Side-chain changes in a minibinder modelled against a MaoC family dehydratase

The binder covered a surface made mostly of loops on a MaoC family dehydratase from Paeniglutamicibacter, where aromatic rings and prolines lay among polar and charged side chains. The binder itself was a helical protein of 72 residues that ended in a short loop, or tail. All structures and outcomes described here came from computation, and none was measured in the laboratory.

Target sequence: MAENEDVREIHQRGLYFEELDAGALYVHSPGRTMTEADNVLFTTLSMNTQALHLDAAFAATQPFGRRVMNSMFTLATMVGQSVSQLTQGTLLGQLGLTDVRFPHPLFPGDTLYTQTRIADLRPSSSKPGLGVATFIHVGKNQDGVTVAEATRVCLMFTREEHLRQQENAPDAVDDWL

Starting binder sequence: GDAEIDAALIREHKEFFEKYGGEDTPESERAGLKLMRKIYKRLANTSDKKVRAMLYSLLDDLIKDLKMDFAQ

In silico complex, binder last:
Amino acid sequence: MAENEDVREIHQRGLYFEELDAGALYVHSPGRTMTEADNVLFTTLSMNTQALHLDAAFAATQPFGRRVMNSMFTLATMVGQSVSQLTQGTLLGQLGLTDVRFPHPLFPGDTLYTQTRIADLRPSSSKPGLGVATFIHVGKNQDGVTVAEATRVCLMFTREEHLRQQENAPDAVDDWL
Amino acid sequence: GDAEIDAALIREHKEFFEKYGGEDTPESERAGLKLMRKIYKRLANTSDKKVRAMLYSLLDDLIKDLKMDFAQ
């Protein structure tokens, strides 16, 4: 082992724009098991009062027969499951979500797995050193059944631009406060 | 038993489509939702992958026929 001052650091990150492979399917891990507590917490945190997510007695009278997961939580979790592999520290910003669909319900006790393919990659004409990636996220349960889909447009750093910004940002935390 | 429940769901599914397939009436909707409730109940009580695949195939047909989406 080298001395402590000589240890090579390997930092977790997502992908730079030029590392994105339009021919690949990115299979994210781990899966995330849904719970009743998730449903109650997220729904109330976001000021949503829907009995379908909160009221077991009401839900028992409805077609599902039990509380169904809040679809916005499913969406947020699906996007979140892609972060470590694709965008961790390499995303400037999300530009939008389109074509959001929920083909099947997700229930407490189910596990969400997310995969992503790339629909489009193009350099940003207005912001050199950045690229626009269009991701298609698909969330599936433990049976392989699609429970969520979304198209997500992200502005991604190239490696060169990311390094340039780090060299020119002497104290980014103080700059943002 | 569980096999008898699964066989009954398959029969009810077939009978539903024979009687109501393609209809868009309150009666056909009510019958379809009643059957879906039975299938979701069974789905909540089994971990058998073959049974779950069968249940989802029945649900796929019903969701398409009833033109359902699950946005809240």

In the starting model, Leu33, Arg37 and Tyr40 of the binder's second helix lay against a patch formed by target Pro63, Phe64, Pro105 and Phe107. From the third helix, Arg52 paired with target Asp143, while Tyr56, Asp60 and Ile63 gathered around target His104. In the tail, Phe70 met target Phe64 and the stretch from Pro103 to Pro105, Ala71 met target Phe102, and Gln72 met target His53. Each trial applied one or more edits to the template, meaning the best design up to that point, and was compared with it.

1. With Q72I, at the end of the binder's tail, predicted binding was stronger. Glutamine had rested against target His53, whereas isoleucine lay against target Phe64 and Val68, and its backbone formed hydrogen bonds with target Ser71. Nearby, binder Asp69 gained contact with target Phe102, including a hydrogen bond to its backbone. A branched hydrocarbon suited these nonpolar neighbours and probably helped to seat the whole tail. The edit entered the template.

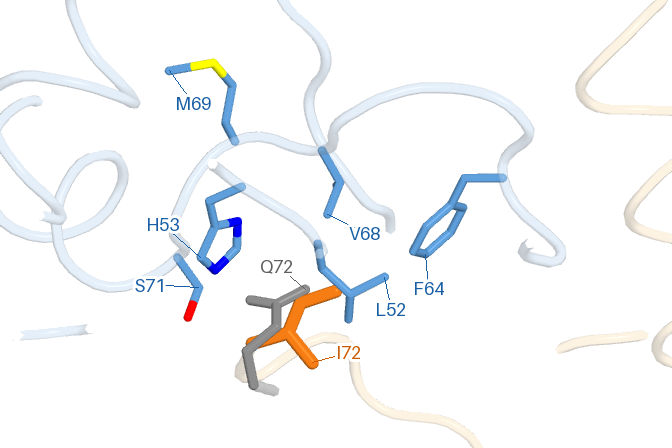
The Q72I edit beside target His53, Phe64, Val68 and Ser71, with the old side chain in gray, the new one in orange and target residues in blue. Dashes in these pictures mark polar contacts in a single prediction; the text goes by what most predictions agree on, which may be fewer bonds.

2. K49D and Y56H, both in the third helix, made the design far less likely to bind, by the model. Lys49 had only grazed target Gln142, but Tyr56 had lain against target His104, Asp143 and Val145 and hydrogen-bonded to Asn141. The variant could not be placed reliably on the target, so its contacts were unknown. The shorter histidine may have failed to span the tyrosine's site, or the new aspartate may have been repelled by target Asp143. Neither edit was kept.

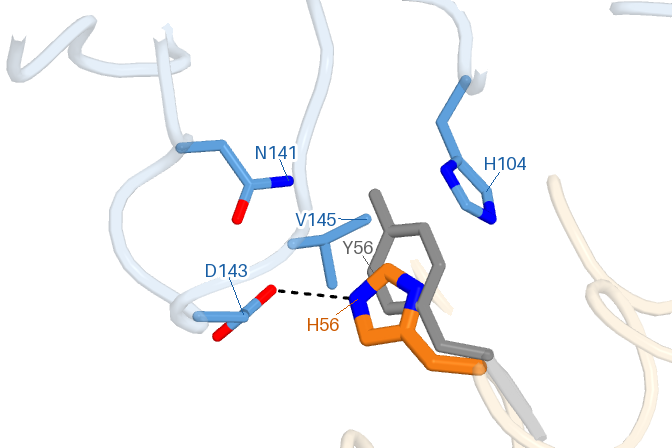
The Y56H edit with target His104, Asn141, Asp143 and Val145.

3. The pairing of I63F in the third helix with A71V in the tail was disfavored by the calculation. Phenylalanine touched target His104 as isoleucine had, while valine gave up alanine's contact with target Phe102 and merely brushed Ser71. Binder Asp69 and Phe70 both lost their hydrogen bonds to the Phe102 backbone, which new contacts from Leu33 and Ile72 evidently did not offset. Added bulk at either position may have displaced the tail, and the template stayed as it was.

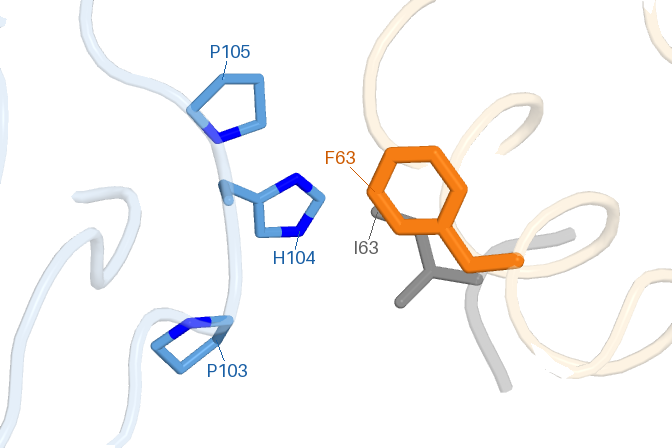
The I63F edit near target Pro103, His104 and Pro105.

4. R37A in the second helix and D65E in the third together had a positive predicted effect. Arg37 had hydrogen-bonded to the backbone of target Ala60 and Gln62 and touched Pro63, and alanine retained only the proline contact. Binder position 65 had no lasting contact with the target in either form. The contacts therefore did not explain the gain. Both new residues favor helices, and a flexible arginine is costly to immobilize, but neither edit could be credited separately. Both were carried forward.

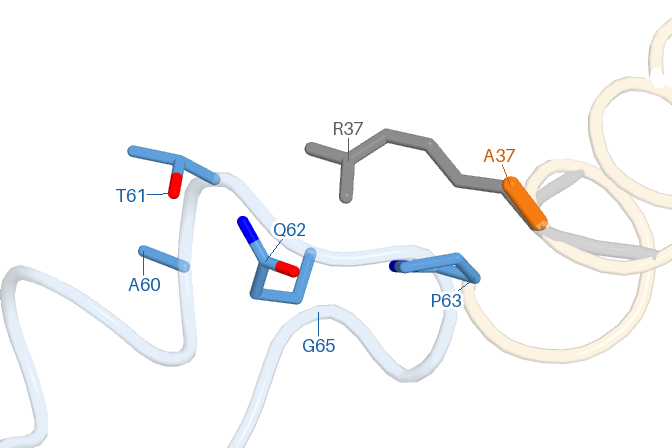
The R37A edit beside target Ala60, Gln62 and Pro63.

5. The design carrying D69W in its tail was expected to be a much weaker binder. Aspartate had lain against target Arg101 and Phe102 and hydrogen-bonded to the backbone of the latter. Tryptophan scarcely reached Phe102, and binder Ile72 also lost target Phe64. This site appeared to suit a small hydrogen-bond acceptor, whose negative charge may also have complemented the arginine. Asp69 was retained.

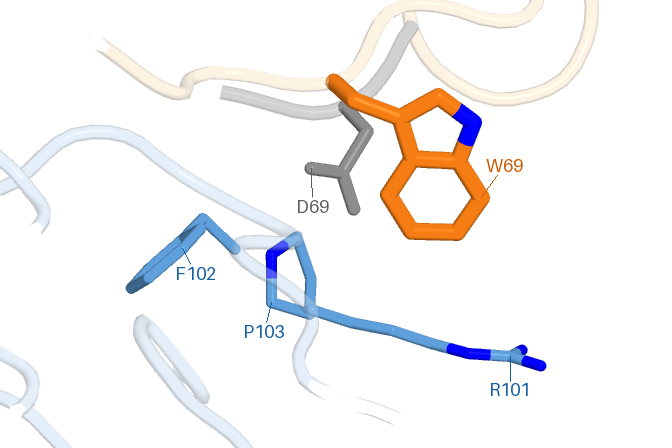
The D69W edit with target Arg101, Phe102 and Pro103.

6. Predicted binding fell sharply when A44V in the second helix was combined with R52K in the third. Valine, like alanine, made only glancing contact with target Arg66, and lysine preserved the salt bridge to target Asp143. Elsewhere, binder Tyr56 lost target His104 and Ile72 lost target Phe64, while Leu33, Ala37 and Tyr40 gained contacts. This pattern suggested a shift of the binder, perhaps because valine fits helices poorly or because lysine cannot reproduce arginine's bonding geometry. Both edits were discarded.

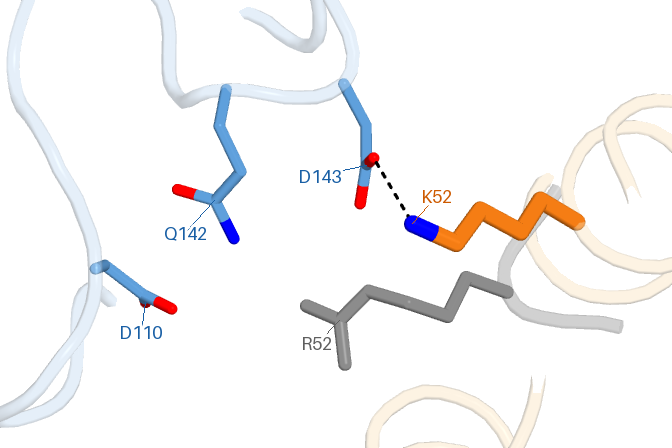
The R52K edit near target Asp110, Gln142 and Asp143.

7. The calculation favored Y40W in the second helix together with D60S in the third. Tryptophan kept tyrosine's contacts with target Phe64, Pro105 and Phe107 and extended to Pro63, which binder Leu33 now touched as well. Serine maintained the hydrogen bond that aspartate had made to target His104, so that bond did not require a charge. The broader ring plausibly covered more of the nonpolar patch, although this trial alone could not divide the credit. The pair joined the template.

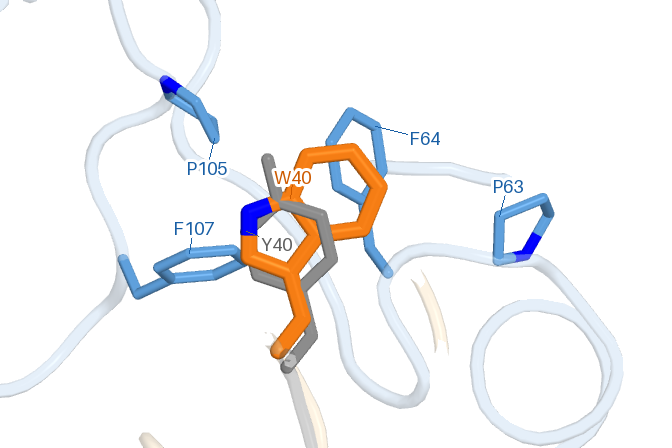
The Y40W edit among target Pro63, Phe64, Pro105 and Phe107.

8. For L33V in the second helix with I63M in the third, the predicted effect was strongly negative. Valine still touched target Pro63 and methionine still touched target His104, and the only loss was the contact between binder Phe70 and target Phe102. So small a change did not account for the outcome. Either edit may have disturbed the binder's own packing, since both altered the shape of a hydrophobic side chain. The template was unchanged.

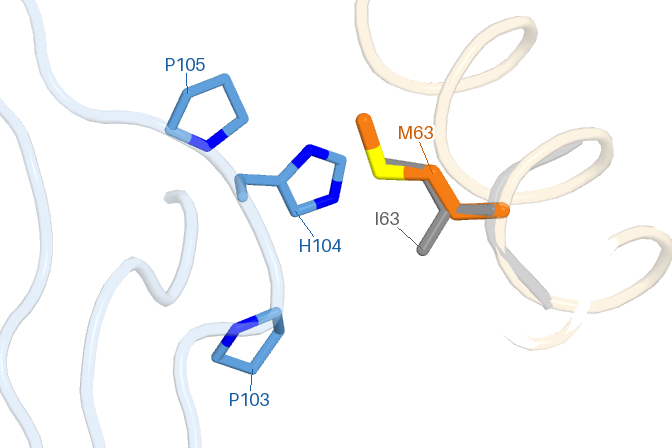
The I63M edit beside target Pro103, His104 and Pro105.

9. A71D and I72R, which put charges on the last two residues of the tail, gave weaker predicted binding. Aspartate kept alanine's contact with target Phe102 and added a hydrogen bond to target Ser71. Arginine preserved the backbone bonds to Ser71 but lost isoleucine's contact with target Phe64, and binder Phe70 no longer rested against Phe102. The extra hydrogen bond probably did not repay the loss of nonpolar contact and the cost of placing charges beside aromatic rings. Neither edit was adopted.

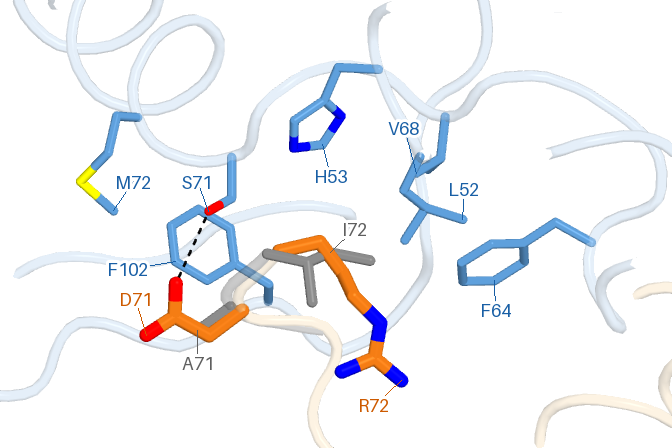
The I72R and A71D edits with target Phe64, Val68, Ser71 and Phe102.

10. With A37S in the second helix and D69L in the tail, the design was less likely to bind, by the model. Serine stayed against target Pro63 and added a hydrogen bond to its backbone, while binder Lys41 and Ala44 gained contact with target Gly65 and Arg66, respectively. Leucine, however, lost target Arg101 and the hydrogen bond to Phe102, which it now only skimmed. The resemblance to D69W made the missing aspartate the likelier cause, though it was not isolated here. The pair was set aside.

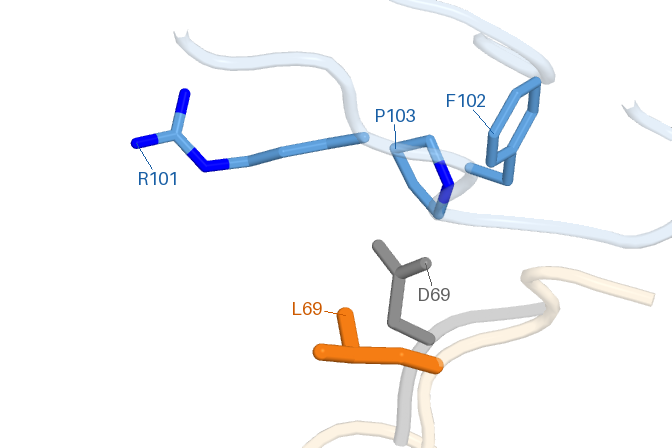
The D69L edit near target Arg101, Phe102 and Pro103.

11. The reversion W40Y, in the second helix, had a negative predicted effect. Tyrosine held target Phe64, Pro105 and Phe107 but fell short of Pro63. Binder Leu33 also lost that proline, and Tyr56 lost target His104. Because Ser60 remained in place, this comparison showed that the model preferred tryptophan in its own right, presumably for its wider nonpolar face. Trp40 stayed.

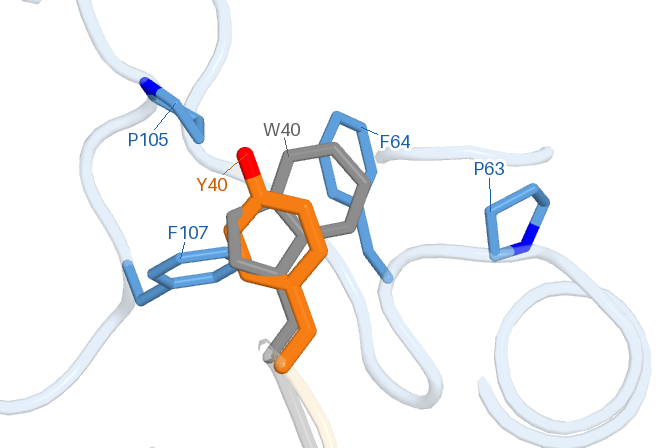
The W40Y edit among target Pro63, Phe64, Pro105 and Phe107.

12. F70L, in the tail, was heavily disfavored by the calculation. Phenylalanine had nestled among target Phe64, Phe102, Pro103, His104 and Pro105. Leucine kept the backbone hydrogen bond with Phe102 but otherwise reached only His104 and Pro105, and binder Asp69 no longer rested against Phe102. A smaller, branched side chain apparently could not fill the space occupied by the flat ring, and the edit was dropped.

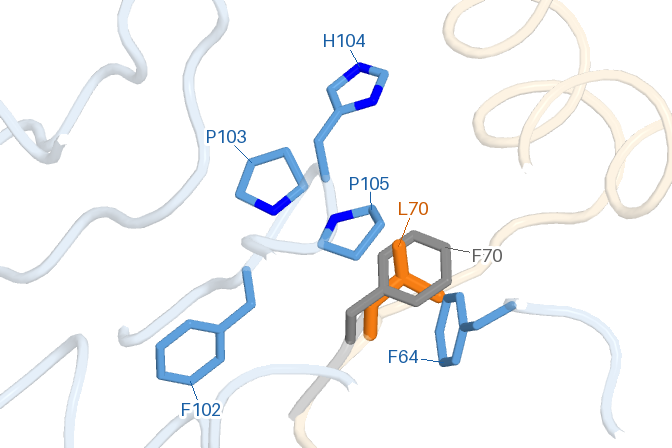
The F70L edit surrounded by target Phe64, Phe102, Pro103, His104 and Pro105.

13. L33M, in the second helix, left predicted binding essentially unchanged. Methionine touched target Pro63 as leucine had, suggesting that either nonpolar chain could serve. Binder Phe70 again lost its side-chain contact with target Phe102, so that loss alone was unlikely to explain trials 8 and 9. The template kept Leu33.

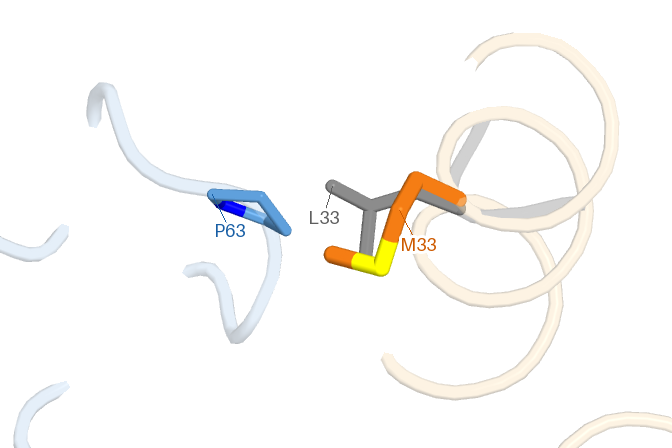
The L33M edit beside target Pro63.

14. F70Y yielded a design expected to be a weaker binder. Tyrosine retained target Phe64, His104 and Pro105, along with the backbone hydrogen bond, but no longer lay against Phe102 or Pro103. Its hydroxyl gained no hydrogen bond to the target and may have pushed the ring out of position. The penalty was milder than with leucine, but the edit was not kept.

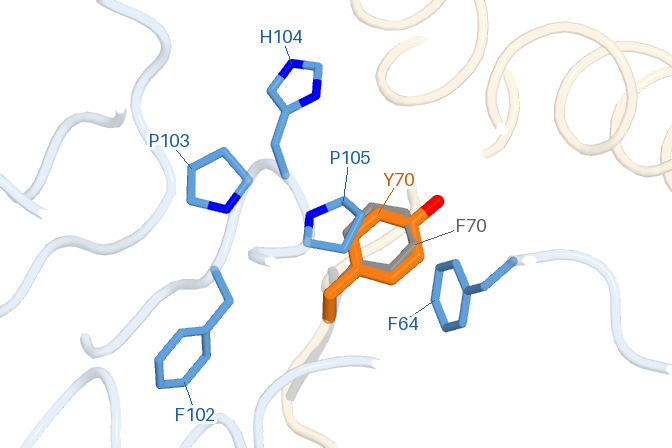
The F70Y edit with target Phe64, Phe102, Pro103, His104 and Pro105.

15. After F70M, predicted binding was far weaker. Methionine preserved the backbone hydrogen bond and all of phenylalanine's neighbours except target Pro103. It thus touched more of the site than tyrosine had, yet fared worse. Taken with the leucine result, this suggested that a rigid aromatic face mattered more than hydrophobicity or reach alone. Phe70 remained.

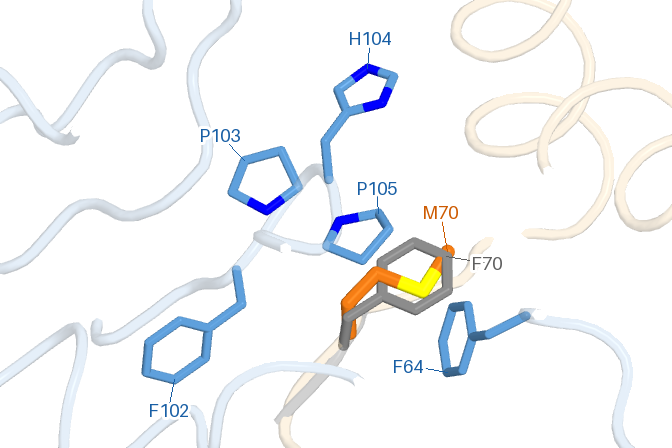
The F70M edit among target Phe64, Phe102, Pro103, His104 and Pro105.

The best design overall was the one produced in trial 7, which carried R37A, Y40W, D60S, D65E and Q72I. Its interface was modelled with confidence, and it was expected to be a far stronger binder than the starting design.

Final binder sequence: GDAEIDAALIREHKEFFEKYGGEDTPESERAGLKLMAKIWKRLANTSDKKVRAMLYSLLSDLIKELKMDFAI

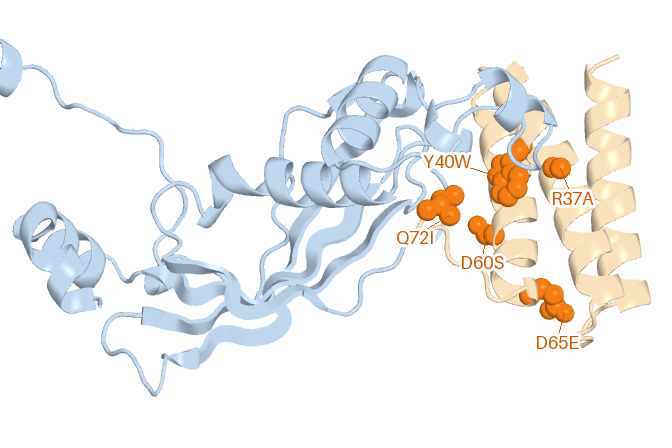
The whole final complex, with the target in pale blue, the binder in pale orange and the side chains that differ from the start as orange spheres.

Against this target, the predictions favored a binder that covered the aromatic and proline-rich loops while hydrogen-bonding to exposed backbone. Single edits gave the clearest evidence. They supported phenylalanine at binder position 70, between target Phe64 and the Phe102 to Pro105 stretch, and tryptophan at 40, across target Pro63, Phe64, Pro105 and Phe107. They also supported aspartate at 69, beside target Arg101 and the Phe102 backbone, and the nonpolar isoleucine at 72, against target Phe64. Position 33 accepted leucine or methionine.

Evidence from paired edits was less certain. It favored keeping binder Arg52 opposite target Asp143, Tyr56 and Ile63 around target His104, and the small Ala71 against target Phe102. Alanine sufficed at position 37, as did serine for the hydrogen bond at 60. The calculations argued against non-aromatic residues or an added hydroxyl at 70, bulky hydrophobic residues at 69, and paired charges at the end of the tail, and an extra hydrogen bond was no guarantee of stronger predicted binding.